Mutations in a nanobody against a Spirochaetales cupin domain-containing protein

The target is a cupin domain-containing protein from Spirochaetales, and the binder is a nanobody, a single antibody domain. Cupins are a broad protein family built around a small β-barrel. The structures and binding effects described here are all computed, not measured, and any of them could be mistaken. Residues are numbered sequentially along each chain.

Target sequence: MASISEVIKKYNLSPLPGEGGFFRFITEFGNAGCIYYLITKSTFSSMHKLTDDELWFFLEGGTSEQLIIDSNGKEEIRVLNQDNRDSLVNGGSFQGTRLLDGEYALFSTVMSPKYSDDMYSSPDEEFLLSHPKAKEFLN

Starting binder sequence: QVQLVETGGGLVQPGGSLRLSCTASGFTFSSNIMTWYRQAPGKQRELVAVISSDGDYINYTDSVRGRFTISRDNTKNMVYLQMNSLKPEDTAVYYCNVLPSSSWGQGTQVTVSS

Modelled complex:
């Protein structure tokens, strides 16, 4: 059984600024970019919005819970684990992903076009008041 | 249970330096990854530095790379954060932690102000 220490060292992961968790850039292909992404109970994917689609693939670890809130305010909970390995989050949706059990969860995520800082925004106070469940997905 | 005690915070001018210390107990210190986080008022907690058990893996968030240095002393169960070239945006409460623990200490306040 892999420990969180072994995984972080093996994949040479580093802190992900803003959002939280650990990541490492893998490659570009076409106009897409992909990363390894790892969360723990102490640092995870904070609620945020991307302007473009992000595709998540579960690789290993414990079960994660993903809250997605689309541009119309519709909330959806998805589970990511060994039995539920993929999630496409459409651009314009708010999303947050937290660890429910185990020491970590490891993913690969892909964005096309590749990530740039101008795609990312944090929820404001009005959004959090309208969607109180989103507060459970903040670092 | 995990216990973490952070010390060394204070008030410093921009460009100054501080050295934070963390005493850790309740787990096998020499076998675990140690981390430093910070949380500014109204902001989410941010992971800033990571060091492996034997020190052969060290990493930082981009905003502190080249300015902060994490280190550890496994004989004393201590982890340190040397903070140089401090900026007002480094103002925060700083916390150490051990992965994968979700327990937190009280932290130590760092204030960078002219």

The site on the target combines a helical stretch (Ile4, Ser5, Ile8, Lys9), strand residues (Ser14, Pro15, Gly21, Phe22) and loops that include Leu13, Thr40, Ser42, Glu103 and the chain end at Leu138 and Asn139. It is partly greasy and partly polar, with a positive charge at Lys9. In the starting model, the binder's CDR2 covers Lys9 to Pro15 and Phe22, its CDR3 lies over Ile4, Phe22 and Glu103, and framework residues Tyr37, Gln44, Leu47 and Trp104 complete the contact. This design is the first incumbent, the version each variant is compared with.

The first variant carries Ser101→Arg, in CDR3. The original serine is small and only grazes target Ser42. Adding this mutation to the binder should make binding much weaker, so the incumbent stays. The model offers no reliable placement for Arg101; a long, charged side chain may be hard to fit where a small one sat.

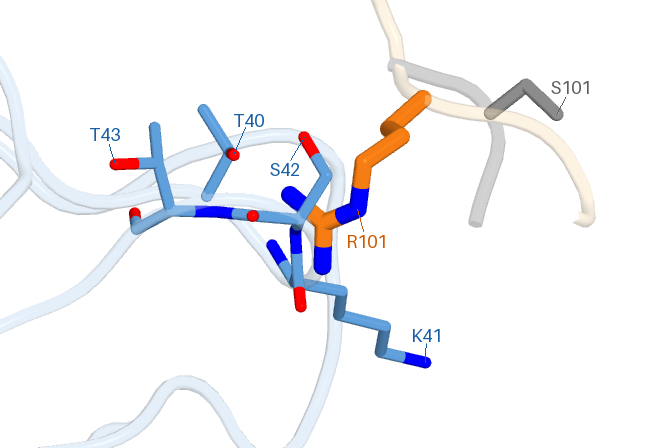
Close-up of Ser101→Arg laid onto the earlier design's pose, with the old side chain gray, the new one orange and target residues Thr40, Lys41, Ser42 and Thr43 blue. In every panel, a dashed line is a polar contact in that particular model; the text follows the consensus of the predictions, so the two can differ.

The next variant is Tyr57→Thr, in CDR2. Tyr57 lies against target Ile8, Lys9 and Asn12, and its side chain hydrogen-bonds to the backbone of Leu13. The predicted effect on affinity is strongly detrimental, and the incumbent is kept. No trustworthy position emerges for Thr57, but threonine lacks the aromatic ring that covers this surface.

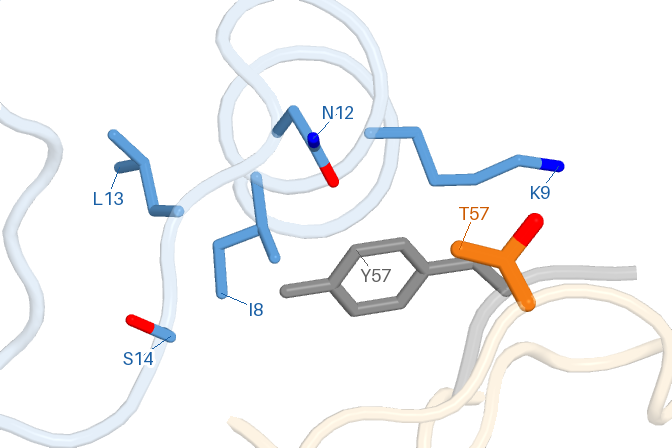
Close-up of Tyr57→Thr laid onto the earlier design's pose, with target residues Ile8, Lys9, Asn12, Leu13 and Ser14.

Asn59→Ser also falls in CDR2. Asn59 hydrogen-bonds to the backbone of target Leu13 and rests against Ser14 and Pro15. Taken alone, this variant may well bind the target less tightly than the incumbent, which remains in place. The new contacts are not confidently modelled; the shorter serine perhaps reaches the target less well.

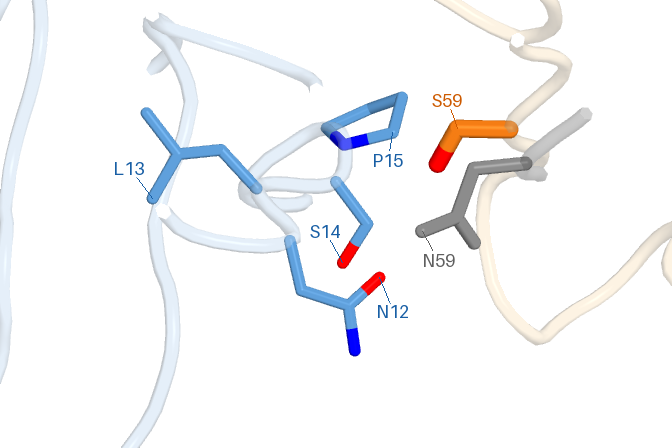
Close-up of Asn59→Ser, with target residues Asn12, Leu13, Ser14 and Pro15.

A triple variant follows in CDR2: Asp54→Thr/Asp56→Gly/Tyr57→Leu. Asp54 has no steady target contact, Asp56 forms a salt bridge with Lys9, and Tyr57 makes the contacts already described. The variant is predicted to bind the target far worse and is set aside. Its pose is unreliable and the three effects cannot be separated, though glycine certainly cannot supply the charge that pairs with Lys9.

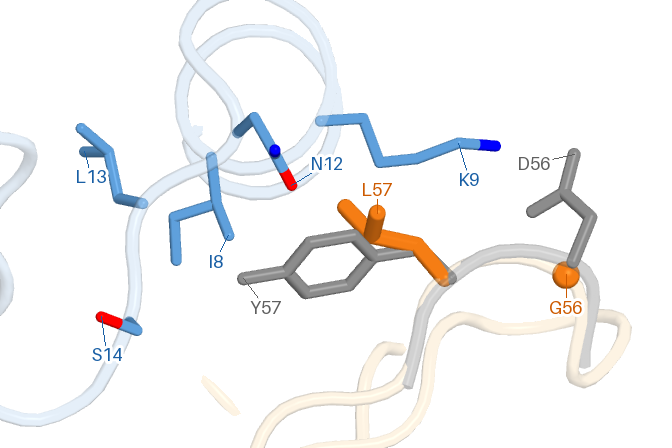
Close-up of Tyr57→Leu and Asp56→Gly laid onto the earlier design's pose, with target residues Ile8, Lys9, Asn12, Leu13 and Ser14.

Ile33→Leu/Ser52→Asn/Leu99→Phe spreads its mutations over all three CDRs. Ile33 sits on target Ser5 and Ile8, Ser52 just brushes Lys9, and Leu99 covers Ile4 and Phe22. Following these mutations, the binder is expected to bind the target much less tightly, and the incumbent stands. All three changes are modest in character, no dependable contacts are modelled, and nothing shows which one is responsible.

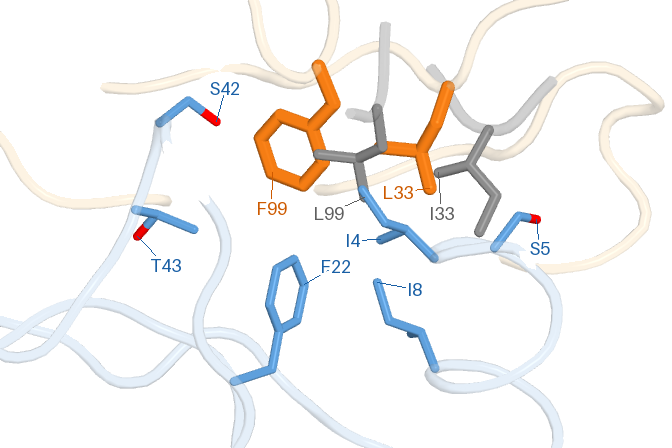
Close-up of Leu99→Phe and Ile33→Leu, with target residues Ile4, Ser5, Ile8, Phe22, Ser42 and Thr43.

In Asp56→Glu/Asn59→Asp/Leu99→Ile, the first residue holds the salt bridge to Lys9, the second hydrogen-bonds to the Leu13 backbone, and the third covers Ile4 and Phe22. Here is the call for this combination: predicted binding is sharply down, and the incumbent is retained. The new side chains have no confident placement. Glutamate keeps the charge of Asp56 and isoleucine keeps the greasy character of Leu99, so the contacts alone do not explain the size of the loss.

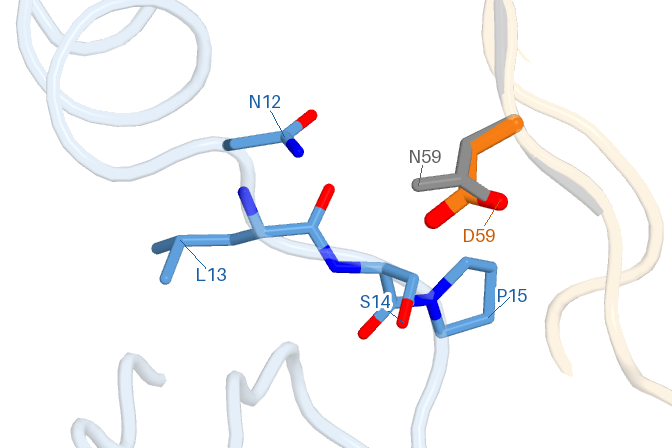
Close-up of Asn59→Asp laid onto the earlier design's pose, with target residues Asn12, Leu13, Ser14 and Pro15.

Tyr57→Ser/Asn59→Ile/Pro100→His changes two CDR2 residues that both hydrogen-bond to the Leu13 backbone, along with a CDR3 proline that lies against target Glu103. Adding these mutations should make binding much weaker, and the incumbent holds. The pose is again uncertain. Isoleucine's side chain cannot form a hydrogen bond and serine has no ring, so both losses may contribute.

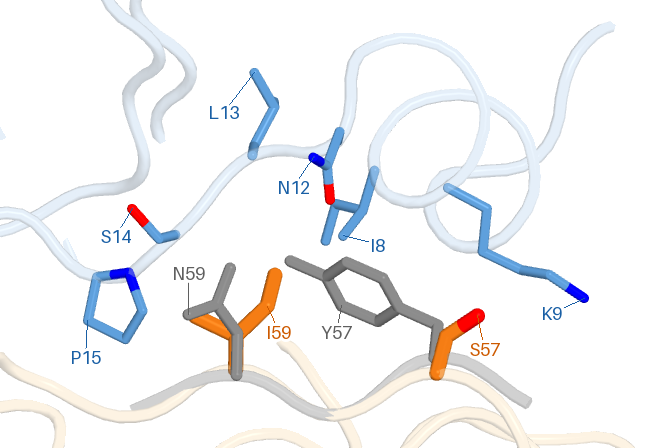
Close-up of Asn59→Ile and Tyr57→Ser laid onto the earlier design's pose, with target residues Ile8, Lys9, Asn12, Leu13, Ser14 and Pro15.

Asn59→Lys tests the same CDR2 position by itself, replacing the side chain that bonds to Leu13 and touches Ser14 and Pro15. The predicted effect on affinity is strongly detrimental, and the incumbent is unchanged. Lys59 cannot be placed with confidence; its longer, positively charged chain may suit this small, uncharged patch poorly.

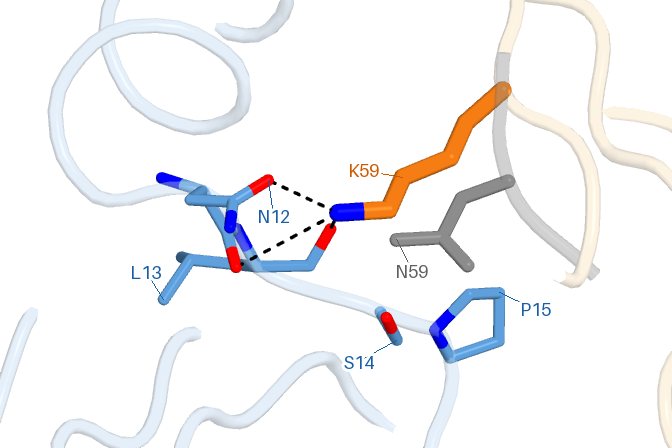
Close-up of Asn59→Lys, with target residues Asn12, Leu13, Ser14 and Pro15.

Asp56→Arg/Tyr57→Phe/Pro100→Leu alters the partner of Lys9, the tyrosine beside it and the proline against Glu103. This variant may well bind the target far less tightly than the incumbent, which is kept. No reliable contacts are available. Arginine would set a positive charge near that of Lys9, a plausible part of the problem, but the other two mutations may share the blame.

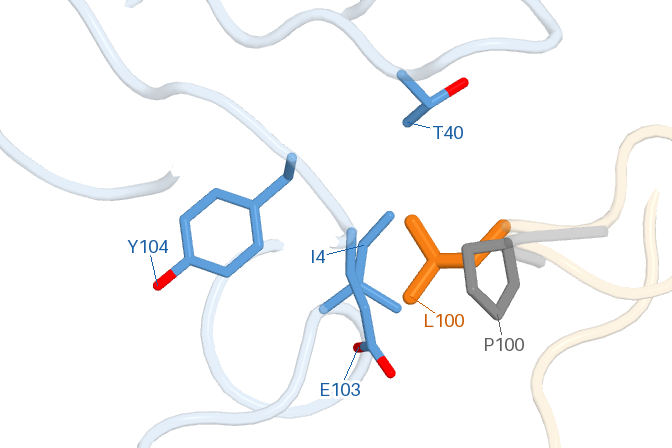
Close-up of Pro100→Leu laid onto the earlier design's pose, with target residues Ile4, Thr40, Glu103 and Tyr104.

Leu99→Glu puts an acid in CDR3 where leucine covers target Ile4 and Phe22. The variant is predicted to bind the target far better and becomes the new incumbent. Glu99 still touches Ile4, and it now hydrogen-bonds to Thr40 and to Ser42, including the Ser42 backbone. Binder residues Asn97 and Ser102 also gain hydrogen bonds to Ser42, while Tyr37 gives one up. The likely reason is that a polar, charged side chain suits the hydroxyl-bearing Thr40 and Ser42 better than a greasy one.

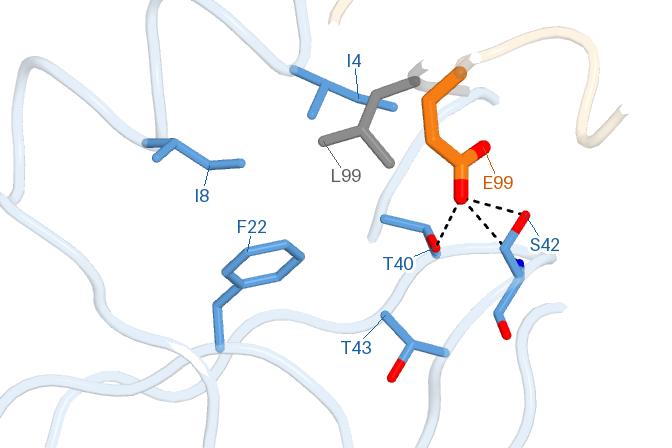
Close-up of Leu99→Glu, with target residues Ile4, Ile8, Phe22, Thr40, Ser42 and Thr43.

Asn97→Thr, also in CDR3, changes a residue that now hydrogen-bonds to target Ser42. Following this mutation, the binder is expected to bind the target much less tightly, so the Glu99 design remains the incumbent. Thr97 has no steady contact with the target, and Glu99 loses its bond to the Ser42 backbone. The shorter side chain probably fails to reach Ser42.

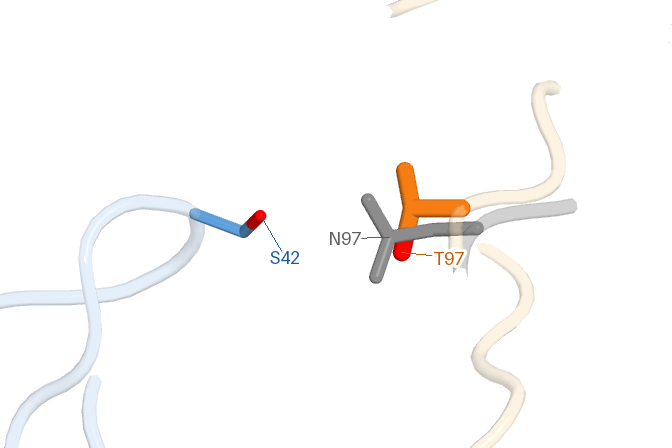
Close-up of Asn97→Thr, with target residue Ser42.

Tyr57→Asp returns to CDR2, where the tyrosine touches target Ile8 and Lys9 and bonds to the Leu13 backbone. Here is the call: predicted binding is sharply down, and the incumbent stays. Asp57 does form a salt bridge with Lys9, but Asp56 loses its own. The charge seems merely to change hands, while the contacts with Ile8 and Leu13 disappear.

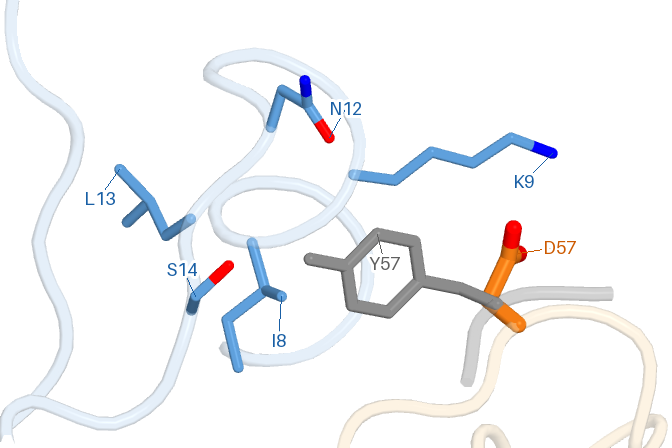
Close-up of Tyr57→Asp, with target residues Ile8, Lys9, Asn12, Leu13 and Ser14.

Tyr57→Arg replaces the same tyrosine with a long, positive side chain. Adding it should make binding much weaker, and the incumbent is kept. Arg57 has no dependable placement, but a positive charge so close to Lys9 is likely to be unwelcome.

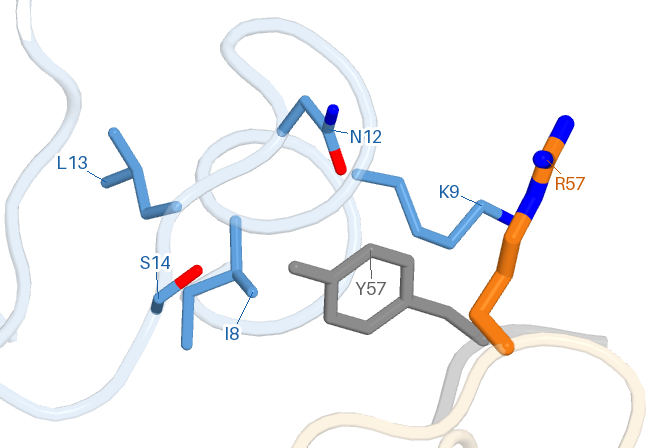
Close-up of Tyr57→Arg laid onto the earlier design's pose, with target residues Ile8, Lys9, Asn12, Leu13 and Ser14.

Ser52→Asn, in CDR2, changes a residue that only skims target Ser5. Its predicted effect on affinity is beneficial, and it joins Glu99 in the new incumbent. Asn52 now sits firmly against Ser5, and neighbouring Ser53 gains a hydrogen bond to the same residue, although Gln44 loses one to the Asn139 backbone. The larger polar side chain probably fills the space beside Ser5 better.

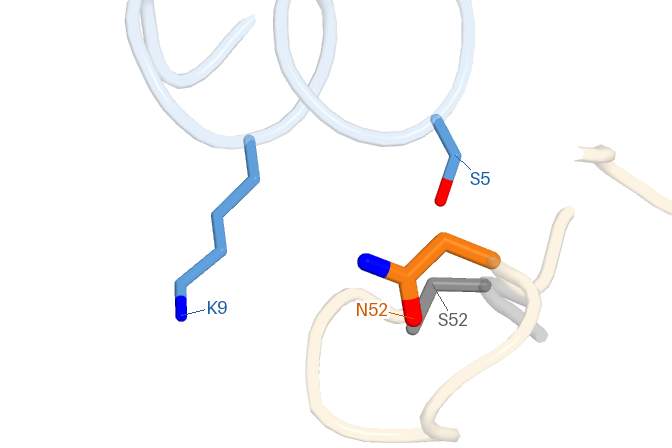
Close-up of Ser52→Asn, with target residues Ser5 and Lys9.

Asn59→Thr/Pro100→Asn/Ser101→His combines one CDR2 mutation with two in CDR3. Asn59 bonds to Ser14 and the Leu13 backbone, Pro100 touches Glu103, and Ser101 has no steady contact. This variant may well bind the target more tightly than the incumbent, and all three mutations are carried forward. Thr59 keeps only its contact with Ser14, Asn100 still touches Glu103, and His101 just grazes Ser42. Glu99 loses its bonds to Ser42, whereas Tyr37 now lies against that residue and Gln44 regains its bond to the Asn139 backbone. The contacts are a mixture of gains and losses, and do not show which mutation helps.

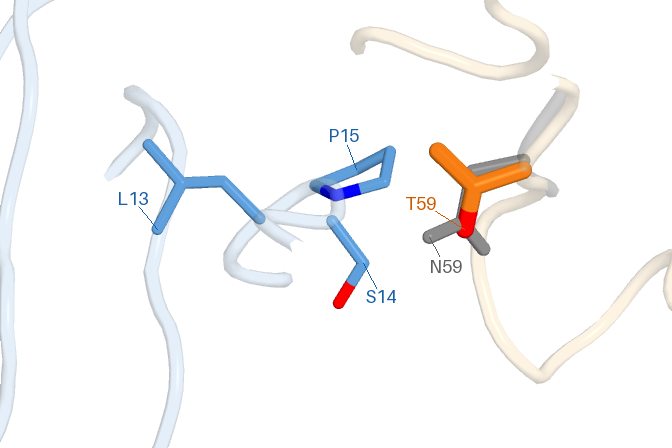
Close-up of Asn59→Thr, with target residues Leu13, Ser14 and Pro15.

Tyr57→Glu again puts an acid in place of the tyrosine that covers Ile8, Lys9 and Asn12 and bonds to the Leu13 backbone. The variant is predicted to bind the target far worse, and the incumbent stands. Glu57 forms a salt bridge with Lys9 but loses the other contacts, and Ser53 drops its backbone hydrogen bond to Ser5. As with aspartate, the added charge does not appear to make up for the lost ring.

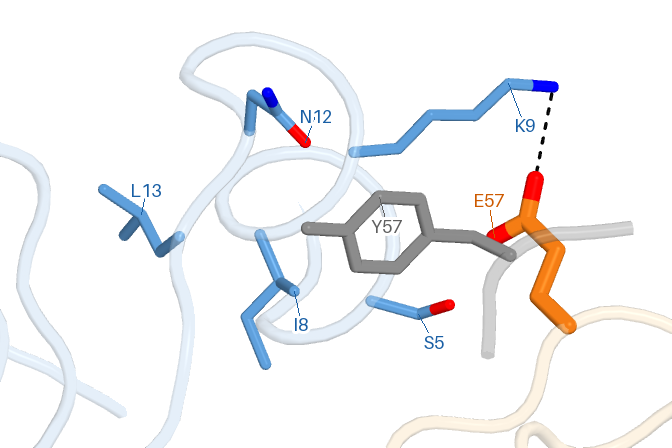
Close-up of Tyr57→Glu, with target residues Ser5, Ile8, Lys9, Asn12 and Leu13.

Tyr57→Phe/Ile58→Arg/Glu99→Gly alters the same tyrosine, a neighbour with no steady target contact, and the glutamate that touches Phe22 and bonds to Thr40. Following these mutations, the binder is expected to bind the target much less tightly, and the incumbent is retained. The pose is not reliable. Phenylalanine lacks the hydroxyl and glycine has no side chain to reach Thr40, but the separate effects cannot be told apart.

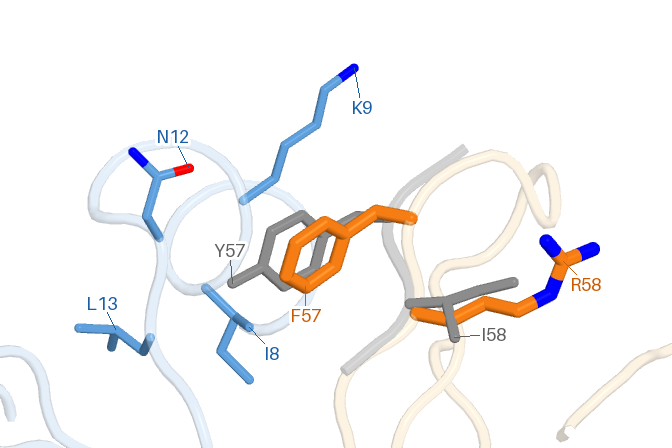
Close-up of Tyr57→Phe and Ile58→Arg laid onto the earlier design's pose, with target residues Ile8, Lys9, Asn12 and Leu13.

The best design overall is therefore the incumbent carrying Ser52→Asn/Asn59→Thr/Leu99→Glu/Pro100→Asn/Ser101→His, which is predicted to bind far better than the start.

Final binder sequence: QVQLVETGGGLVQPGGSLRLSCTASGFTFSSNIMTWYRQAPGKQRELVAVINSDGDYITYTDSVRGRFTISRDNTKNMVYLQMNSLKPEDTAVYYCNVENHSSWGQGTQVTVSS

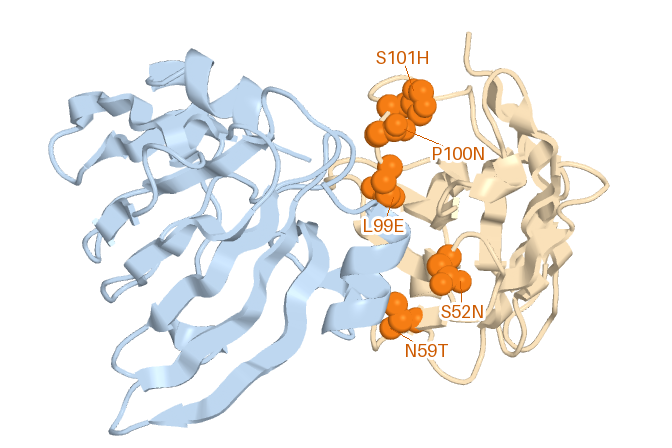
The whole final complex, with the target pale blue, the binder pale orange and the side chains that differ from the start shown as orange spheres.

For this target, the predictions favor a tyrosine at position 57 above all. Its ring covers Ile8, Lys9 and Asn12 while its side chain bonds to the Leu13 backbone, and small, greasy, acidic and basic replacements all fare far worse, though leucine, serine and phenylalanine were tried only alongside other mutations. Beside it, Asp56 supplies the negative charge for Lys9; every variant that changes it is predicted to lose badly, but always in company.

In CDR3, the predictions favor an acid at position 99 facing Thr40 and Ser42, with Asn97 kept to bond to Ser42. At position 52, asparagine helps against Ser5 once Glu99 is present; its earlier appearance in a losing combination settles little. Position 59 seems to want a small, uncharged polar residue: threonine is accepted within a winning trio, serine alone is worse than asparagine, and lysine alone is far worse. Asn100 and His101 belong to that same trio, so their individual value remains open, while arginine at 101 is best avoided. Ile33, Leu47 and Val50 supply greasy contacts, and Gln44 reaches the chain end; of these only Ile33 was varied, and never alone, so keeping them is the cautious choice.